Researcher: How does a small protein grip a helical surface where greasy side chains sit among charged ones? Our target is subunit B of an aspartyl/glutamyl-tRNA amidotransferase from unclassified Caudoviricetes, possibly just one domain.

Target sequence: MEPDGPLTGGLPFHSDETMMFACRSPTKEEISNQLDELIADNQDKAKAVFDKPQLIDWFVGQIMKKHGGKPDPNFVRRLADDKLILEV

Starting minibinder, 81 residues: SLKPWEREFLRSFPESLRRYKEESESPKLKALIDSIMNSSKAMDELKEAVRRAHEENPNYPDSDIMTMALIRWKKEERKRQ

Modeller: It has to cover the hydrocarbon without stranding charges. Every structure here, and every gain, loss or tie, is a computational estimate.

Researcher: Take I71M/K75F, in binder helix 4. Ile71 packs against target Phe50 and Ile85, while Lys75 touches that Phe50 and pairs with target Asp51. Does the change compromise predicted recognition?

Modeller: No, recognition improves, so both substitutions stay. Met71 also reaches target Val49, Leu84 and Val88, and binder Phe75 lies against target Phe50 and Val88. Broader hydrophobic coverage probably outweighs the lost salt bridge.

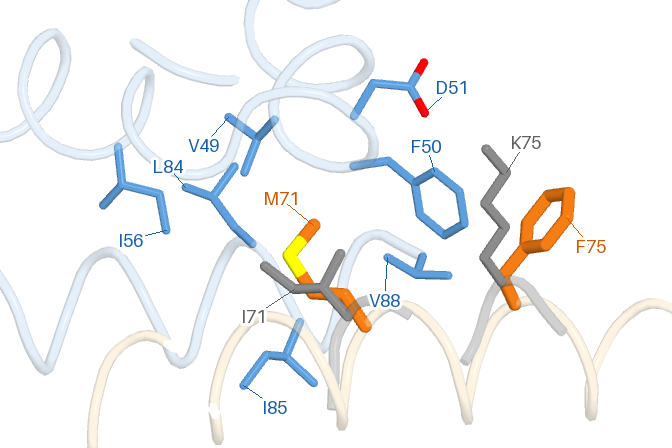
I71M/K75F near target Phe50, Ile85 and Val88, with old side chains gray, new ones orange and target residues blue. The close-ups each come from a single predicted structure, whose polar contacts are dashed; the discussion ignores those that don't recur across predictions.

Researcher: Binder Leu32 grazes target Ile85, and binder Arg72 rests on target Phe50. Is L32Y/R72L likely to make the binder stickier?

Modeller: No, likely unchanged, and neither is kept. Tyr32 finds no steady partner, and Leu72 simply takes over the same contact.

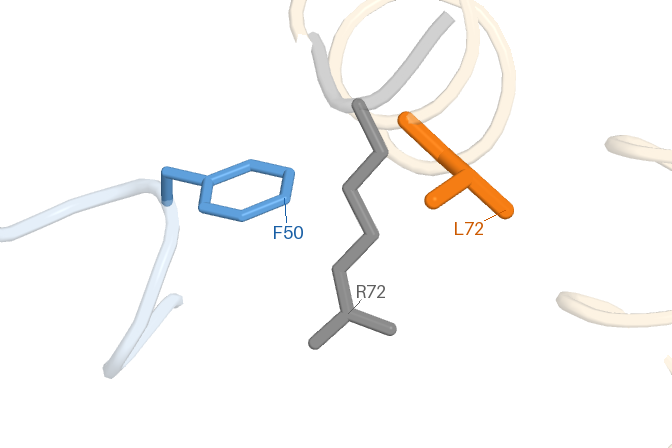
R72L beside target Phe50.

Researcher: In V50G/N57H/Y60W/M68V, binder Val50 and Asn57 start without steady contacts. Binder Tyr60 and Met68 touch target Pro53, and Tyr60 hydrogen-bonds to target Gln54. Upgrade or downgrade?

Modeller: A predicted upgrade, and all four carry forward. Trp60 lies against target Pro53 and Gln54, His57 brushes both, Val68 keeps the proline contact, and Gly50 stays off the interface. Packing may be snugger, but no single substitution can take credit.

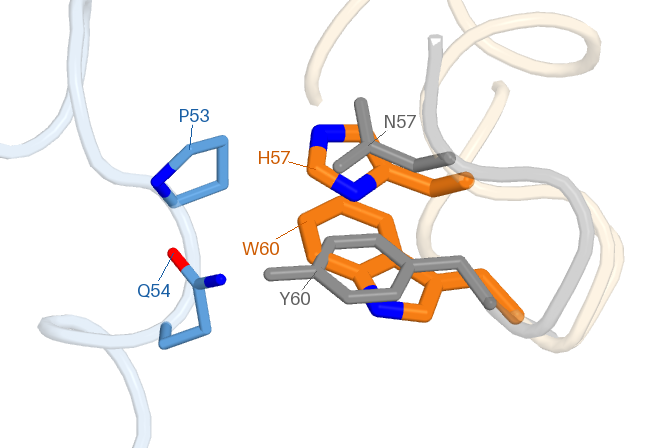
Y60W and N57H beside target Pro53 and Gln54.

Researcher: Binder Leu29, in helix 2, contacts target Asp82 and Ile85, and binder Met71 covers the hydrophobic patch. Is L29Y/M71R harmful or helpful to the complex?

Modeller: Very harmful in the prediction, with no reliable placement of the binder. Burying arginine's charge could be costly, as could crowding from tyrosine.

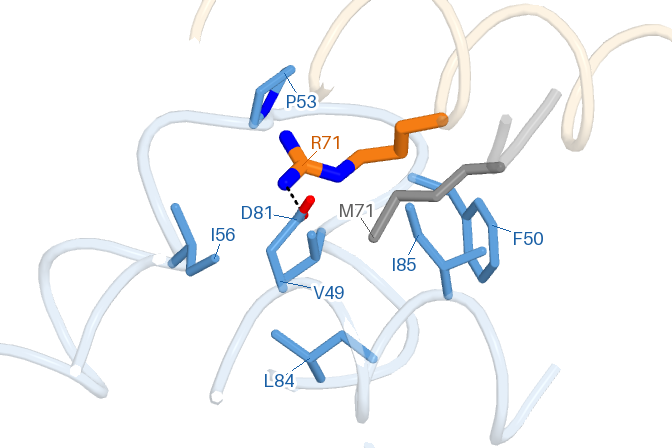
M71R near target Val49, Phe50, Leu84 and Ile85.

Researcher: Binder Ser24, in a loop, hydrogen-bonds to target Asp82. Binder Lys74 touches target Ile85 and Val88 and bonds to the backbone of target Leu86 and Val88. Will the target be held less tightly after S24E/K74R?

Modeller: Yes, less tightly, as modelled. Glu24 sits near target Asp81, suggesting repulsion. Arg74 packs but loses the backbone bonds, and binder Tyr20 lets go of target Arg78.

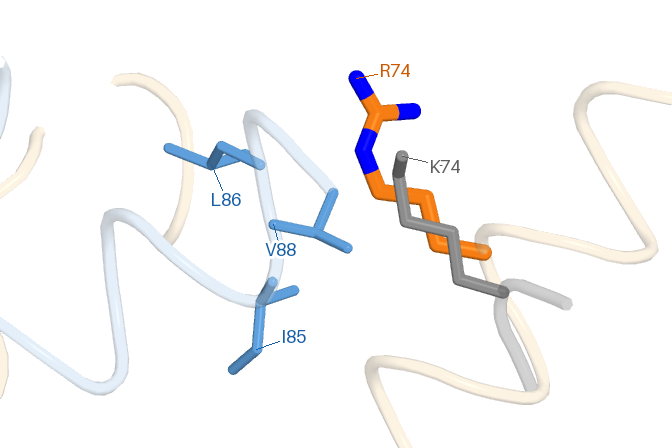
K74R beside target Ile85, Leu86 and Val88.

Researcher: Consider K21W/E25N/L29Y/T67Y. Binder Lys21 skims target Arg78, Glu25 pairs with target Lys28, and Leu29 contacts target Asp82 and Ile85. Binder Thr67 touches that isoleucine and hydrogen-bonds to target Asp81. Is predicted binding better, or not?

Modeller: Not. It's far worse, and no trustworthy arrangement emerges. Tyrosines may be too bulky at these close contacts, though the cause isn't isolated.

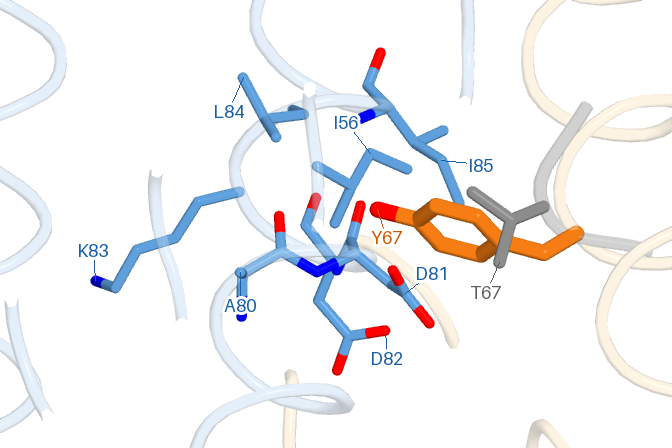
T67Y near target Asp81 and Ile85, with the variant laid onto the earlier design's pose.

Researcher: Binder Tyr20, in helix 1, packs on target Arg78 with a backbone hydrogen bond. Does Y20E/E25W, which also replaces the glutamate paired with target Lys28, compromise recognition?

Modeller: Yes, predicted recognition is severely compromised. Trp25 gains packing on target Lys28, Phe75 and Leu79, but Glu20 faces target Asp81 and Asp82. Repulsion and the lost salt bridge plausibly outweigh that gain.

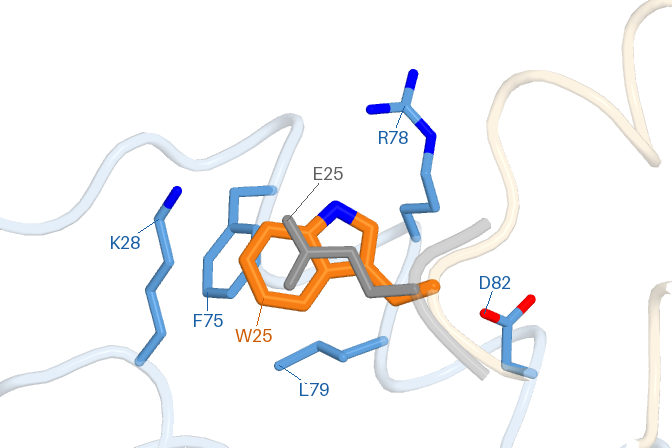
E25W among target Lys28, Phe75 and Leu79.

Researcher: S24E/W60Y/K74R/R78H alters binder Ser24 at target Asp82, binder Trp60 at target Pro53 and Gln54, and the binder's Lys74 and Arg78, both bonded to target Val88's backbone. Likely stickier?

Modeller: No, likely much less sticky. Glu24 approaches target Asp82, Tyr60 keeps only the proline, and His78 has no lasting contact. Arg74 bonds to target Ile85's backbone instead. Repulsion and a looser hold on the target's tail may combine.

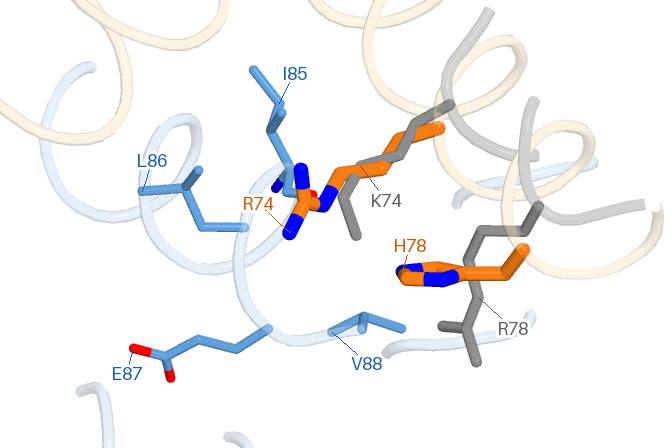
K74R and R78H near target Ile85, Leu86 and Val88.

Researcher: S24E/F75L replaces that same serine and the binder ring on target Phe50 and Val88. Upgrade or downgrade?

Modeller: A large predicted downgrade. Leu75 retains both partners, while Glu24 again neighbors target Asp82. Each step containing S24E also detaches binder Tyr20 from target Arg78, making the glutamate a suspect, although it never appears alone.

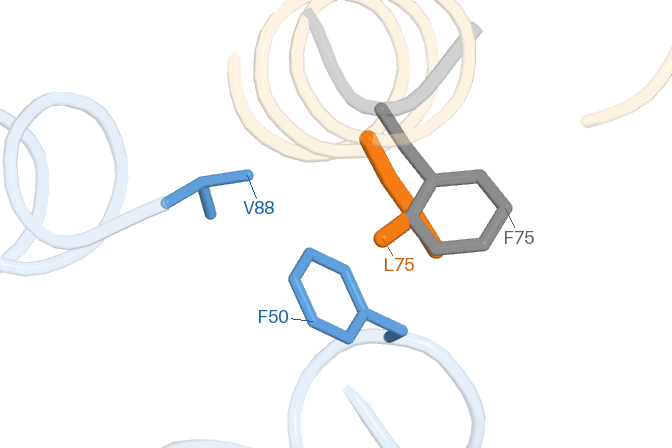
F75L beside target Phe50 and Val88.

Researcher: In the best design so far, binder Tyr20 still sits on target Arg78, and binder Trp60 on target Pro53 and Gln54. Is Y20F/W60S harmful or helpful?

Modeller: Helpful, by prediction, and both are kept. Phe20 packs against target Asp81 and Ile85, while binder Glu25 switches its salt bridge from target Lys28 to Arg78. Losing the hydroxyl may let the ring settle beside the isoleucine. Ser60 only brushes the proline, so a large side chain seems dispensable there.

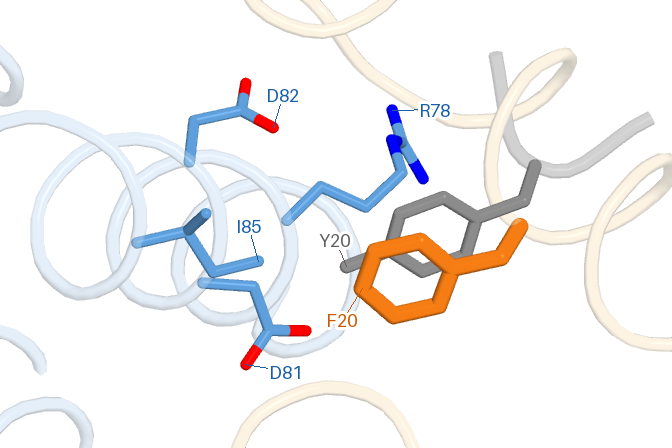
Y20F among target Arg78, Asp81, Asp82 and Ile85.

Researcher: Binder Phe20 now covers target Asp81 and Ile85, and binder Phe75 touches target Phe50. Is the hold weaker after F20L/F75I?

Modeller: Yes, it is expected to weaken. Ile75 keeps its partner, but Leu20 merely grazes target Arg78, and binder Glu25 returns to target Lys28. Leucine may lack the ring's reach.

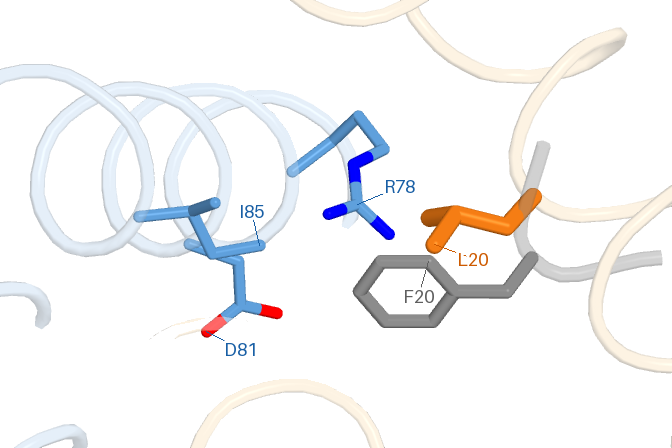
F20L near target Arg78, Asp81 and Ile85.

Researcher: Binder Phe20 and Leu70 both contact target Ile85, Ser24 bonds to target Asp82, and binder Ser63 skims target Arg77. Is binding better after F20I/S24E/S63M/L70R, or not?

Modeller: Not. It's computed to be far worse, with no dependable docking. Contacts can't explain it, though placing charge against the isoleucine is a plausible cost.

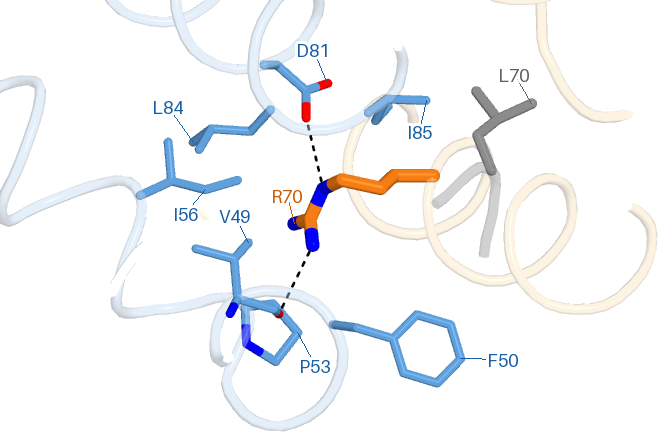
L70R near target Asp81, Leu84 and Ile85.

Researcher: Binder Glu23 makes a backbone hydrogen bond with target Arg78, and Met71 spans the hydrophobic patch. Does E23R/M71I compromise recognition?

Modeller: No, predicted recognition is about the same, and neither is adopted. Arg23 keeps that bond and pairs with target Asp81, but nears target Arg77. Ile71 loses only target Val88. Gains and losses may cancel.

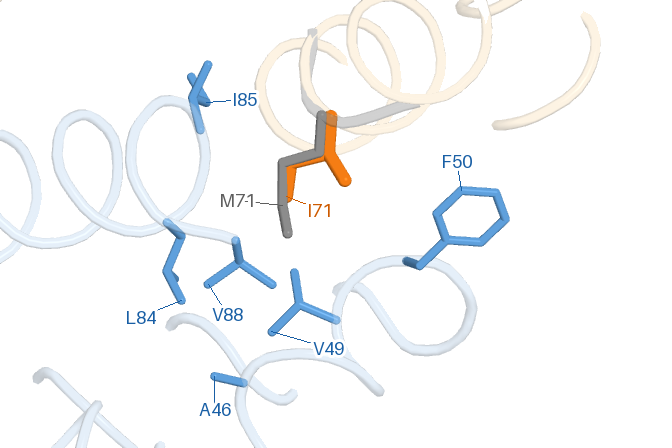
M71I among target Val49, Phe50, Leu84, Ile85 and Val88.

Researcher: F20R/E25M/M71W/F75K replaces binder Phe20 on target Asp81 and Ile85, Glu25 paired with target Arg78, and the binder's Met71 and Phe75, both on target Phe50. Likely stickier?

Modeller: No, likely far less sticky. The binder shifts, and Trp71 misses target Phe50 and Val88, although Lys75 keeps its contact. Met25 forms no salt bridge, while Arg20 pairs with target Asp82 but crowds target Arg78. New salt bridges apparently cannot repay the disturbed packing.

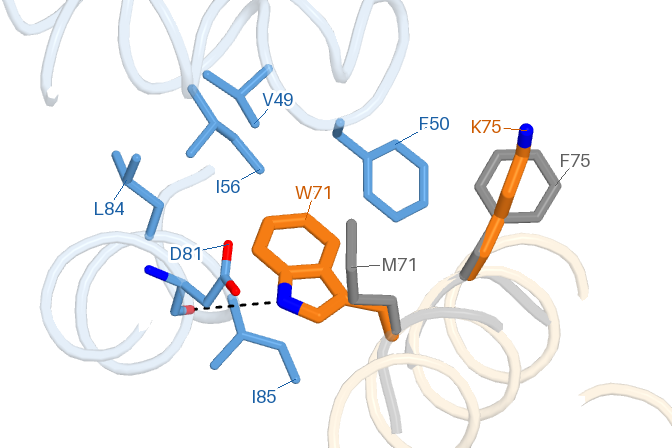
M71W/F75K near target Val49, Phe50 and Ile85, with the old binder laid onto the new pose.

Researcher: Binder Phe20 and Leu70 flank target Ile85, Glu25 holds target Arg78, and the binder's Lys28 leans on target Leu86. Is F20N/E25R/K28G/L70K an upgrade or a downgrade?

Modeller: A steep predicted downgrade. Arg25 pairs with target Glu29, and Lys70 with target Asp81 while still touching the isoleucine. Asn20 and Gly28 hardly reach the target, so lost packing may dominate.

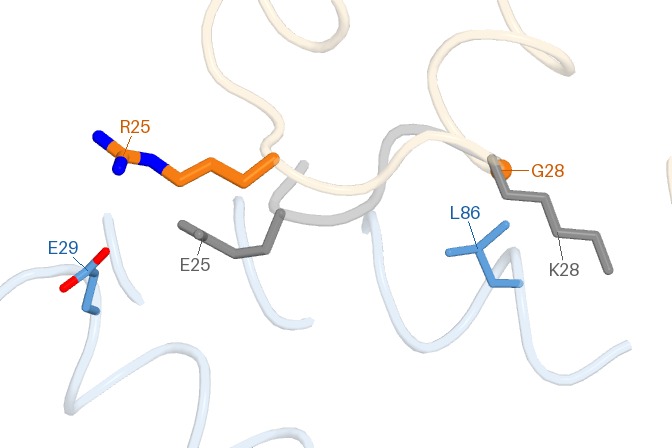
E25R/K28G near target Glu29 and Leu86, with the old binder laid onto the new pose.

Researcher: Binder Ser26 bonds through backbone to target Asp82, while binder Leu29, Met71 and Lys74 surround target Ile85. Is S26K/L29K/M71F/K74E harmful or helpful?

Modeller: Strongly harmful, as computed, with no convincing bound position. Charge replacing Leu29 or a rigid ring replacing Met71 could be responsible.

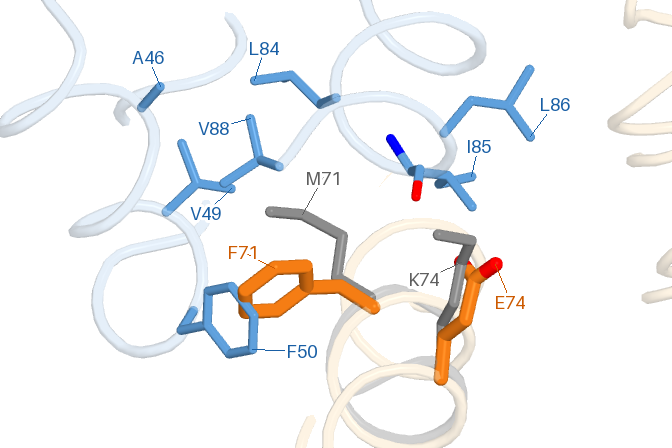
M71F/K74E near target Phe50, Ile85 and Leu86, with the variant laid onto the earlier design's pose.

Researcher: Which design comes out best overall?

Modeller: The one carrying Y20F/V50G/N57H/Y60S/M68V/I71M/K75F. Its interface is confidently modelled, and it is predicted to bind far better than the start.

Final sequence: SLKPWEREFLRSFPESLRRFKEESESPKLKALIDSIMNSSKAMDELKEAGRRAHEEHPNSPDSDIMTVALMRWKFEERKRQ

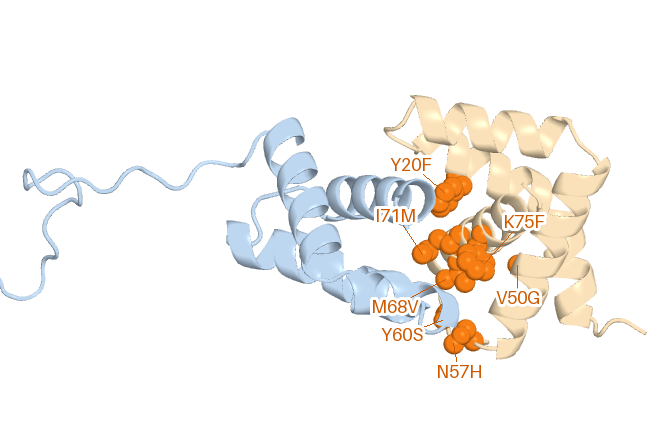
The whole final complex, target pale blue and binder pale orange, with side chains that differ from the start as orange spheres.

Researcher: What does this target want from a binder?

Modeller: The predictions favor hydrophobic coverage of target Phe50 and Ile85. On the binder, that means phenylalanine at 20 and 75, leucine at 29 and 70, and methionine, or perhaps isoleucine, at 71. Around them, binder Ser24, Ser26 and Thr67 hydrogen-bond to the target's Asp81 and Asp82, binder Glu25 pairs with target Arg78, and binder Lys74 lies along target Ile85 and Leu86.

They disfavor acids at binder 20 or 24, and charge or extra bulk at 29, 70 and 71. Since substitutions come in groups, each of these preferences remains an inference.